User: An arginine stands out on a helix at the binding site of this target, an M24 family metallopeptidase from Haloplanus.

Target sequence: MSVERALSAAESGVVAAATHLAAATAVDGRLHRDGAPLTTAALERAGSDATADATVTVETRDGLRPDDPVVVAVTPDGAAPLARTFVVDGTGGWTRRAAVAVGMAHDAVRRVAEPGVPARRLVDEAIAELGAYGLAAGESAVVHGLDAPMDGGSDEPLSAGQRFALDPTARDPDPETDRGVVRVGGWYTITDSGCQPLSGLPTSLSPDAY

Starting minibinder: MPRIRIPREEYERRLEELIRADEEDYDEYRAAGASPESLERLREYFREGYRRFLEYRPADEDR

Predicted complex (target, then binder):
């Protein structure tokens, strides 16, 4: 599957999931849709039904709650995850701050990504930026290759035309605190002198923005 | 200097979000009974993040 087709499939899956979340309502602190509790499995099916040959995963802190982050990641076969995080109804100060920090992590990587830079540098930049906002990185891989496997610990330099996914996850560093996570991915191509994003998909926490 | 700059509109929107989000996070911690030490550590994180955010301030070329 080409990277362009993979991206289109991933975006469609994310939008489908966002559409379901935008239609959900809160009943007793849980999301409902069409008069029934909305489950992570139903949300995963909504995303996978909208895509061809992709895996959809939904991560939550404690099920689908209106004021918690809900992570949707769509991984087309042979490609990388495209992740978005949603909050259906809440003021979650931590979650909104984490979303800003993840956006800044993407910008920090974009400032350094160019041919000749080791892949490890992208990971280090993203993690350092999250740390500056008092956030820890999650356990999942921060970078994924789109044309060929990519190792985020590697000293191997990036090449012009190389395509990758940046996939940072922010979490609270306090082990006594579980706020869920904020994960916002982006796919990029390395140009002759920098990098460019491949997707115009929104990064908003609001499902309505999709 | 970096080749990527945040557009002024996006920078201002993110700054406003950061300020409001920090205030809400602090208020949530205080209401939950966080110690004075924990609240001060949280404020130190806010100051560091704000200082870091200002490094992305848009250039004057489009003002």
């Amino acid at each position: 599957m080409s990277v362009e087709r993979a991206l289109s499939a991933a975006e469609s899956g994310v939008v489908a999931a966002a559409t379901h979340l935008a239609a959900a309502t809160a009943v007793d602190g849980r999301l409902h849709r069409d008069g029934a509790p909305l489950t992570t499995a139903a949300l995963e099916r909504a995303g996978s039904d909208a895509t061809a040959d992709a895996t959809v995963t939904v991560e939550t802190r404690d099920g689908l709650r209106p004021d918690d982050p809900v992570v949707v990641a769509v991984t087309p076969d042979g490609a990388a995850p495209l992740a978005r995080t949603f909050v259906v109804d809440g003021t979650g100060g931590w979650t909104r701050r984490a979303a800003v920090a993840v956006g800044m992590a993407h910008d920090a990587v974009r400032r350094v990504a160019e041919p000749g830079v080791p892949a490890r540098r992208l990971v280090d930049e993203a993690i350092a930026e999250l740390g500056a906002y008092g956030l820890a990185a999650g356990e999942s891989a921060v970078v994924h290759g789109l044309d060929a496997p990519m190792d985020g610990g590697s000293d191997e330099p990036l090449s012009a035309g190389q395509r990758f996914a940046l996939d940072p996850t922010a979490r609270d560093p306090d082990p006594e605190t579980d706020r869920g996570v904020v994960r916002v991915g982006g796919w990029y191509t390395i140009t002759d002198s920098g990098c460019q994003p491949l997707s115009g998909l929104p990064t908003s926490l609001s499902p309505d923005a999709y | 200097m970096p080749r990527i700059r945040i557009p002024r509109e996006e920078y201002e929107r993110r700054l406003e979000e950061l300020i409001r989000a920090d205030e809400e996070d602090y208020d949530e911690y205080r209401a939950a009974g966080a110690s004075p030490e924990s609240l001060e550590r949280l404020r130190e994180y806010f100051r560091e993040g704000y200082r870091r955010f200002l490094e992305y301030r848009p250039a004057d070329e489009d003002r």

How are its mutations judged?

Model: Every structure and change in binding here is a computed prediction, not a measurement. Each round mutates the best binder so far, the template, and is compared with it.

User: Is Arg52→Met likely to strengthen binding?

Model: No, it probably weakens it. Position 52 lies in the binder's second helix, but neither version docks reliably, so contacts cannot explain the decline.

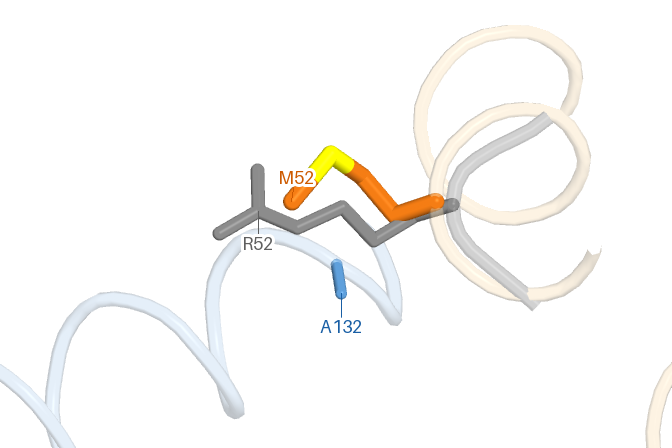
Arg52→Met near target Ala132, with the old binder overlaid on the new pose, the old side chain gray, the new orange and the target blue. Throughout, dashed lines are the polar contacts of just the one model drawn; the text follows the consensus of the predictions, so the two can differ.

User: If we introduce Tyr45→Gln, should we expect improvement?

Model: Yes, improvement is expected, and this becomes the template. The binder now takes a definite pose, with Gln45, in its second helix, resting against target Gly134 and making a backbone hydrogen bond to target Arg97. A slimmer, flexible side chain may fit here better than a ring.

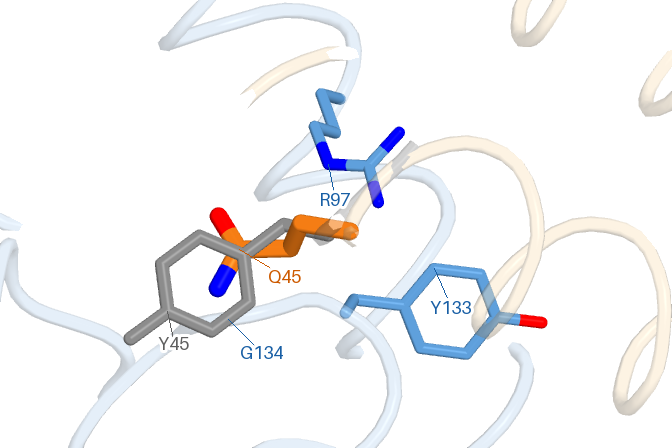
Tyr45→Gln with target Arg97, Tyr133 and Gly134.

User: Following Ala21→Val, how does the binder compare with the template?

Model: It is predicted to bind far worse. Ala21, in the binder's first helix, nestles against target Arg96 and Arg97, whereas the valine variant has no dependable pose. Its branched side chain may crowd this particular arrangement.

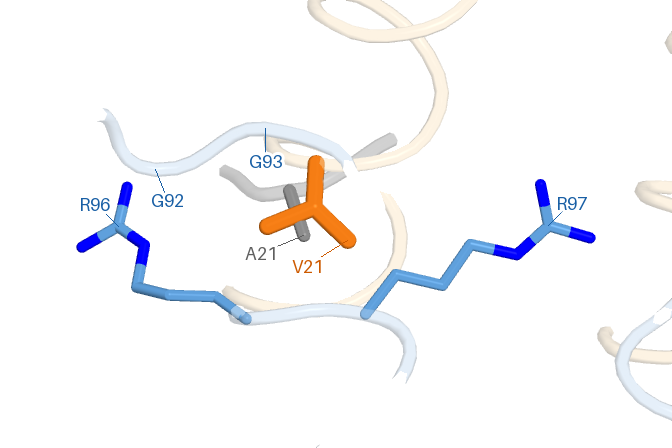
Ala21→Val with target Gly93, Arg96 and Arg97.

User: Is Arg52→Phe likely to strengthen binding?

Model: No, it probably weakens it greatly. The arginine forms a salt bridge with target Glu129 and leans on target Ala132. Phenylalanine cannot pair charges, which may be why docking becomes uncertain.

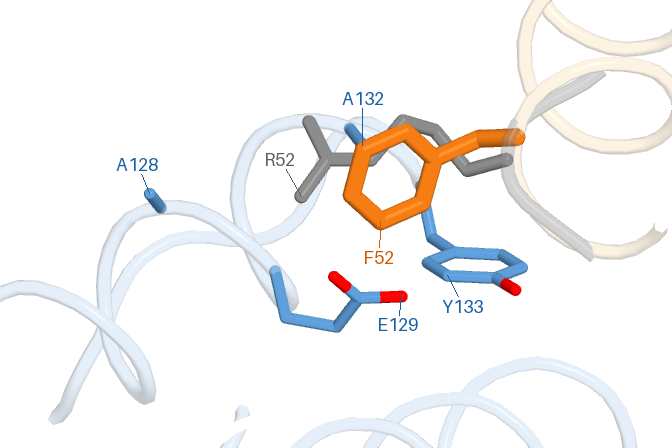
Arg52→Phe overlaid on the earlier pose, near target Glu129 and Ala132.

User: Should we expect Gly49→Glu to improve the binder?

Model: No, expect a steep decline. This second-helix glycine makes a backbone-to-backbone hydrogen bond with target Ala132. So close an approach probably leaves little room for glutamate, and the variant finds no settled position.

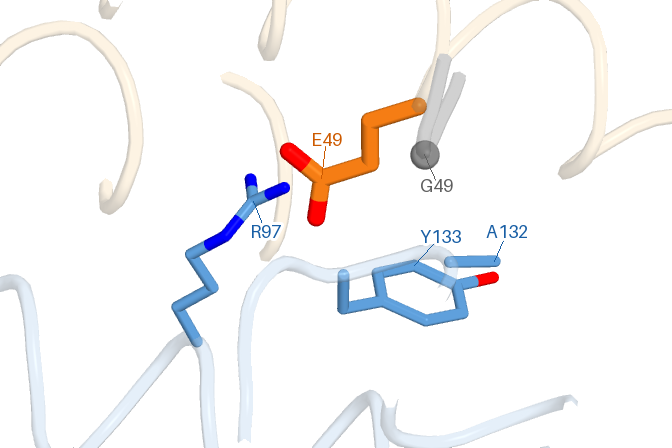
Gly49→Glu overlaid on the earlier pose, near target Arg97, Ala132 and Tyr133.

User: How does the binder compare after Arg20→Val?

Model: Predicted binding is comparable, so the template stays. This first-helix arginine sits near the like charge of target Arg96, while valine makes no lasting contact. Any relief from repulsion may be offset by binder Glu48 and Gly49 losing touch with target Ala132.

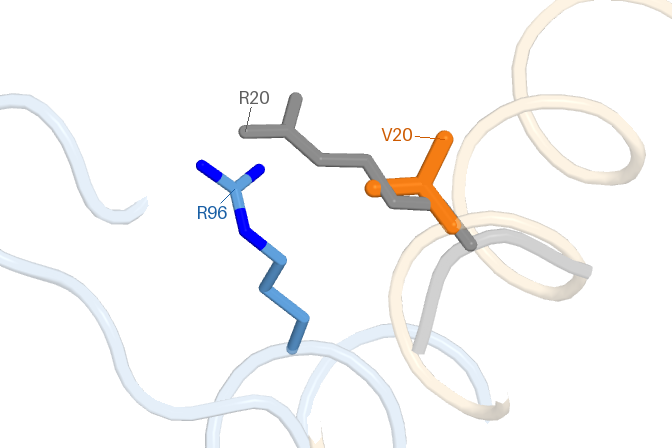
Arg20→Val with target Arg96.

User: Is Arg14→Phe likely to tighten binding?

Model: No, it probably loosens it. The mutation removes a salt bridge from the first helix to target Asp107, and the pose becomes doubtful. An uncharged ring is presumably a poor partner for that carboxylate.

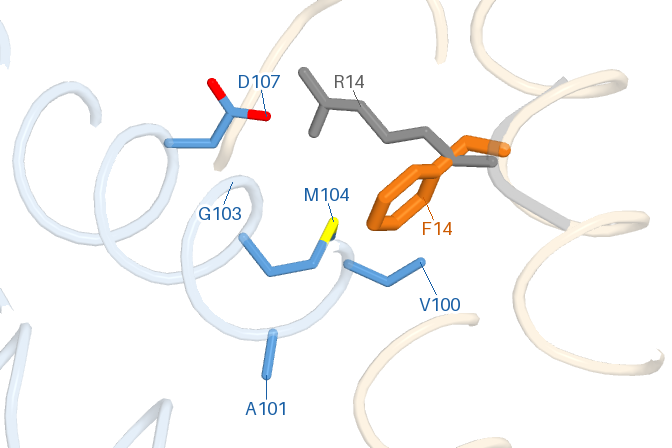
Arg14→Phe overlaid on the earlier pose, near target Met104 and Asp107.

User: If we introduce Glu17→Asp, should the binder improve?

Model: No, expect no meaningful change, and the template stands. The shorter acid, in the first helix, still touches target Arg96 but gives up their salt bridge. Binder Arg14 gains packing against target Gly103 and Met104, while binder Asp25 leaves target Gly93, so the changes may cancel.

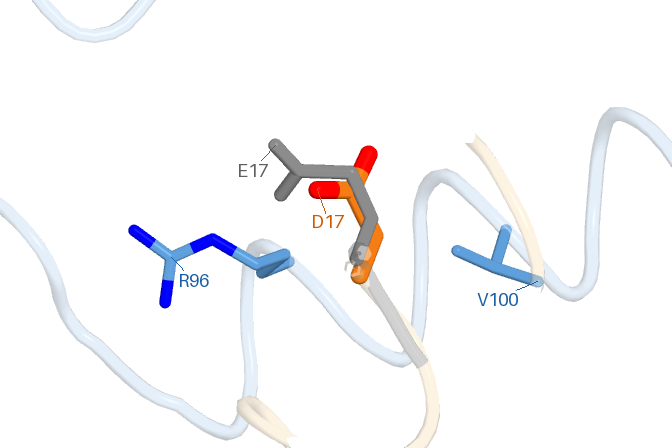
Glu17→Asp with target Arg96 and Val100.

User: Following Glu28→Gln + Arg52→Ala, how does binding compare?

Model: It is modelled as worse. In the template, first-helix Glu28 hydrogen-bonds to the backbone of target Gly93, and binder Arg52 pairs with target Glu129. The variant cannot be placed reliably, and either mutation could be responsible.

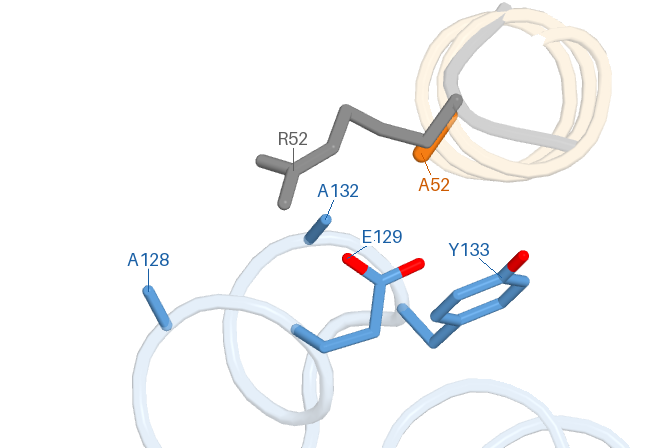
Arg52→Ala overlaid on the earlier pose, near target Glu129 and Ala132.

User: Is Glu23→Arg likely to strengthen binding?

Model: Yes, likely, and it is carried forward. Neither side chain at this first-helix position consistently reaches the target. Binder Arg14 gains contact with target Met104, but the contacts offer no direct explanation.

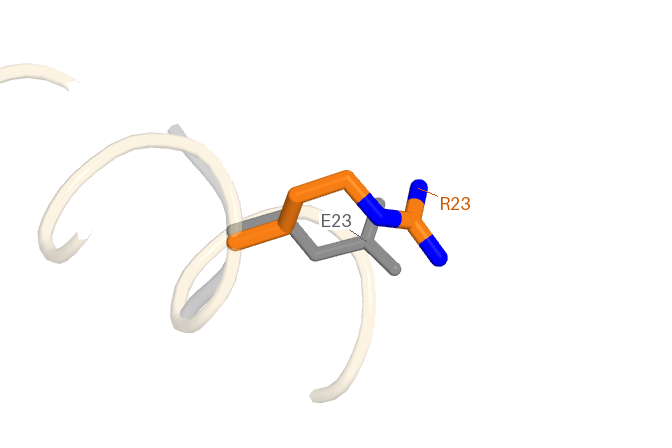
Glu23→Arg, with no target residue near enough to draw.

User: Should we expect improvement from Ile6→Leu?

Model: Yes, a gain is expected, and leucine joins the template. Isoleucine, on the binder's first strand, lies against target Met104 and Asp107, which leucine only grazes. Binder Tyr56 gains a hydrogen bond to target Glu129, but other contacts disappear, including binder Asp25's salt bridge to target Arg97. Why this trade helps is unclear.

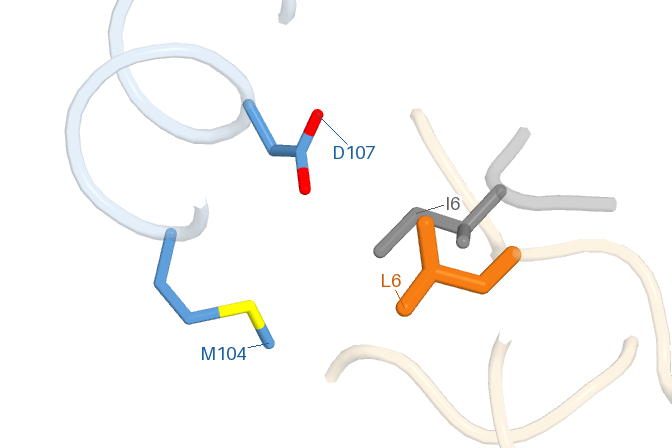
Ile6→Leu with target Met104 and Asp107.

User: How does the binder fare after Asp22→Pro?

Model: Predicted binding is much worse. The aspartate forms a salt bridge with target Arg97. Proline removes that charge and probably distorts the first helix, since it lacks a backbone amide hydrogen. No convincing pose remains.

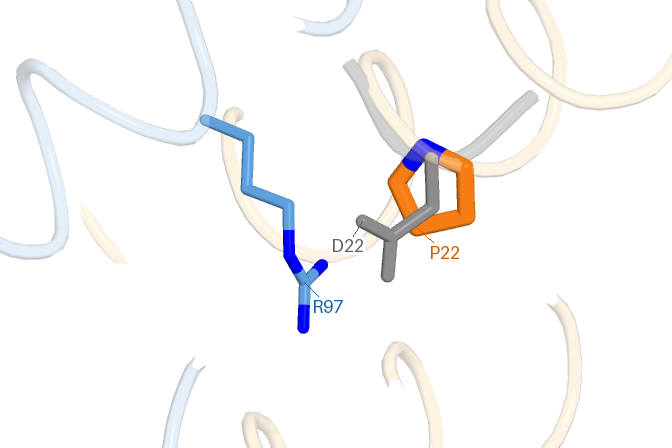
Asp22→Pro overlaid on the earlier pose, near target Arg97.

User: Is Arg3→Tyr + Arg52→His likely to strengthen binding?

Model: No, it probably weakens it sharply. Binder position 3, in a loop, only brushes the target either way. Binder His52 hydrogen-bonds to target Glu129 and keeps nearby packing, but lacks arginine's salt bridges to target Glu125 and Glu129. Lost charge is a plausible cause, though neither mutation is isolated.

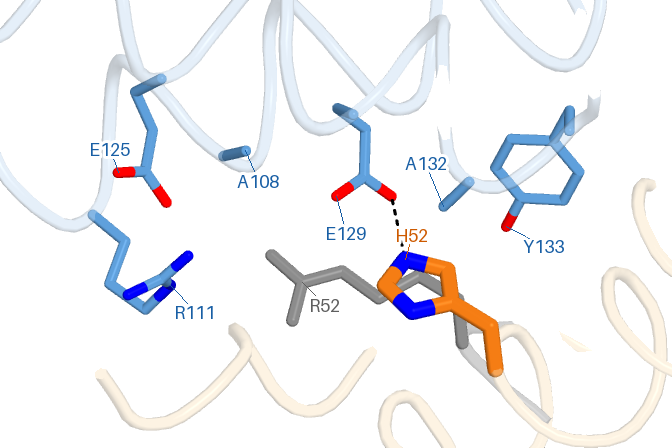
Arg52→His with target Glu125, Glu129, Ala132 and Tyr133.

User: If we introduce Ala21→Val + Arg52→Phe, should we expect improvement?

Model: No, expect a large decline. The pose shifts, and valine keeps alanine's contact with target Arg97 but loses target Gly93 and Arg96. Phenylalanine rests on target Gly131 and Ala132 without arginine's salt bridges, while binder Arg14 switches from target Asp107 to Glu129. Both mutations hurt singly on an earlier template, so both may contribute.

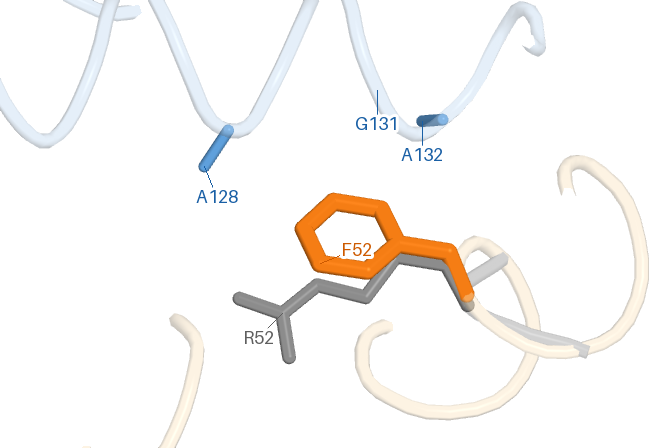
Arg52→Phe near target Gly131 and Ala132, with the old binder overlaid on the new pose.

User: Following Leu6→Tyr + Arg14→His, how does binding compare?

Model: It is computed to be far worse. Both template residues meet target Met104 and Asp107, leucine lightly and arginine with a salt bridge to the aspartate. The variant lacks a reliable pose, perhaps through added bulk, lost charge or both.

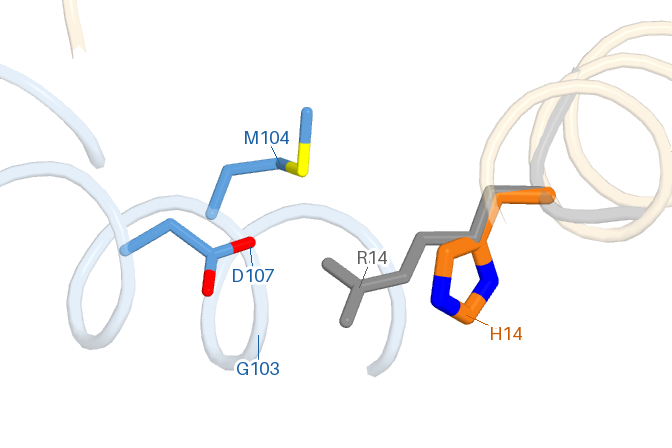
Arg14→His overlaid on the earlier pose, near target Gly103, Met104 and Asp107.

User: Is Ala21→Val + Tyr29→Glu likely to strengthen binding?

Model: Yes, likely, and both enter the template. At first-helix position 29, a hydrogen bond to target Arg179 becomes a salt bridge. The pose shifts, valine settles against target Arg97 and Val100, and binder Arg14 replaces binder Arg52 in pairing with target Glu129. The new charge may favor a pose that accommodates valine, but Tyr29→Glu is not tested alone, so the credit belongs to the pair.

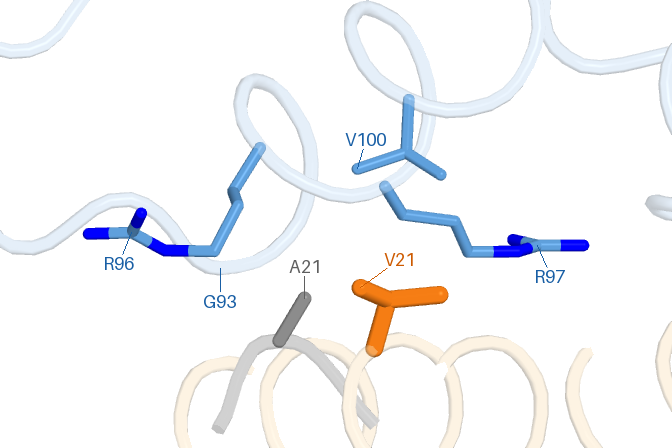
Ala21→Val with target Gly93, Arg96, Arg97 and Val100.

User: Should we expect Glu17→Val to improve the binder?

Model: No, expect little change, and glutamate stays. It now lies against target Val100, while valine merely skims target Val100 and Tyr133. Binder Glu28 moves its hydrogen bond from the backbone of target Trp94 to that of Gly93. With aspartate also neutral, binder position 17 seems tolerant.

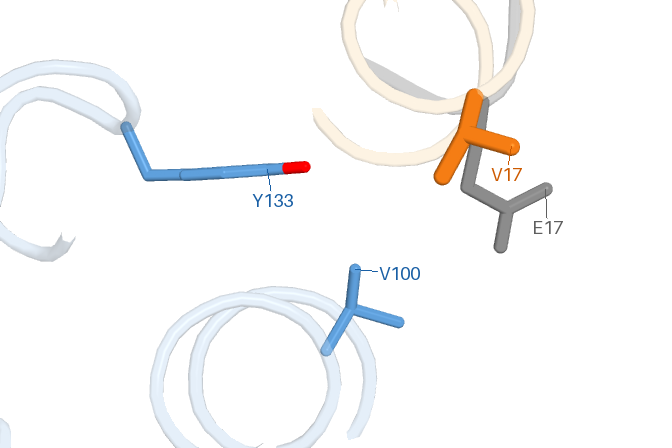
Glu17→Val with target Val100 and Tyr133.

User: Following Glu55→Arg, how does the binder compare with the template?

Model: It is predicted to bind better, and the mutation is kept. This second-helix glutamate has no stable contact, whereas arginine forms salt bridges with target Glu125 and Glu129. These apparently outweigh the like charge of nearby target Arg111 and the loss of binder Arg14's bridge to target Glu129.

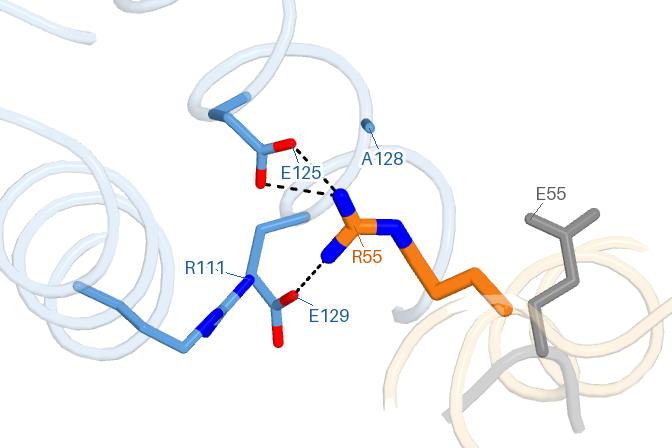
Glu55→Arg with target Arg111, Glu125 and Glu129.

User: Which design is best overall?

Model: It carries Ile6→Leu + Ala21→Val + Glu23→Arg + Tyr29→Glu + Tyr45→Gln + Glu55→Arg, and is predicted to bind far better than the start, with a confidently modelled interface.

Final sequence: MPRIRLPREEYERRLEELIRVDREDYDEERAAGASPESLERLREQFREGYRRFLRYRPADEDR

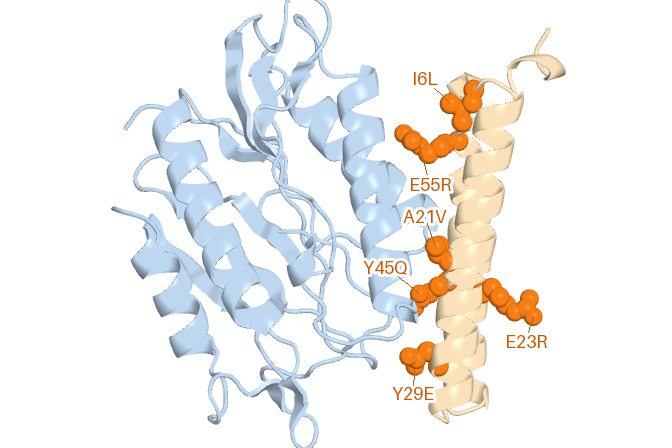
The final complex, with the target pale blue, the binder pale orange and side chains that differ from the start as orange spheres.

User: What does this target want from a binder?

Model: The predictions favor acids along the binder's first helix, facing the target's arginines. Binder Glu17 and Glu24 pair with target Arg96, though Glu17 is replaceable. Binder Asp22 and Asp25 pair with target Arg97, and binder Asp25 and Glu29 with target Arg179. Nonpolar binder residues pack alongside: Leu18 on target Tyr133, Phe46 on target Arg97, and Val21 on both of those and target Val100.

On the binder's second helix, they favor polar Gln45, hydrogen-bonding to target Arg97 and Asp172, and arginines facing acids: Arg41 at target Asp174, and Arg55 at target Glu125 and Glu129.

In the binder, they argue against replacing Arg14 or Arg52, putting proline at 22 or glutamate at 49, and introducing Val21 without Glu29 beside it.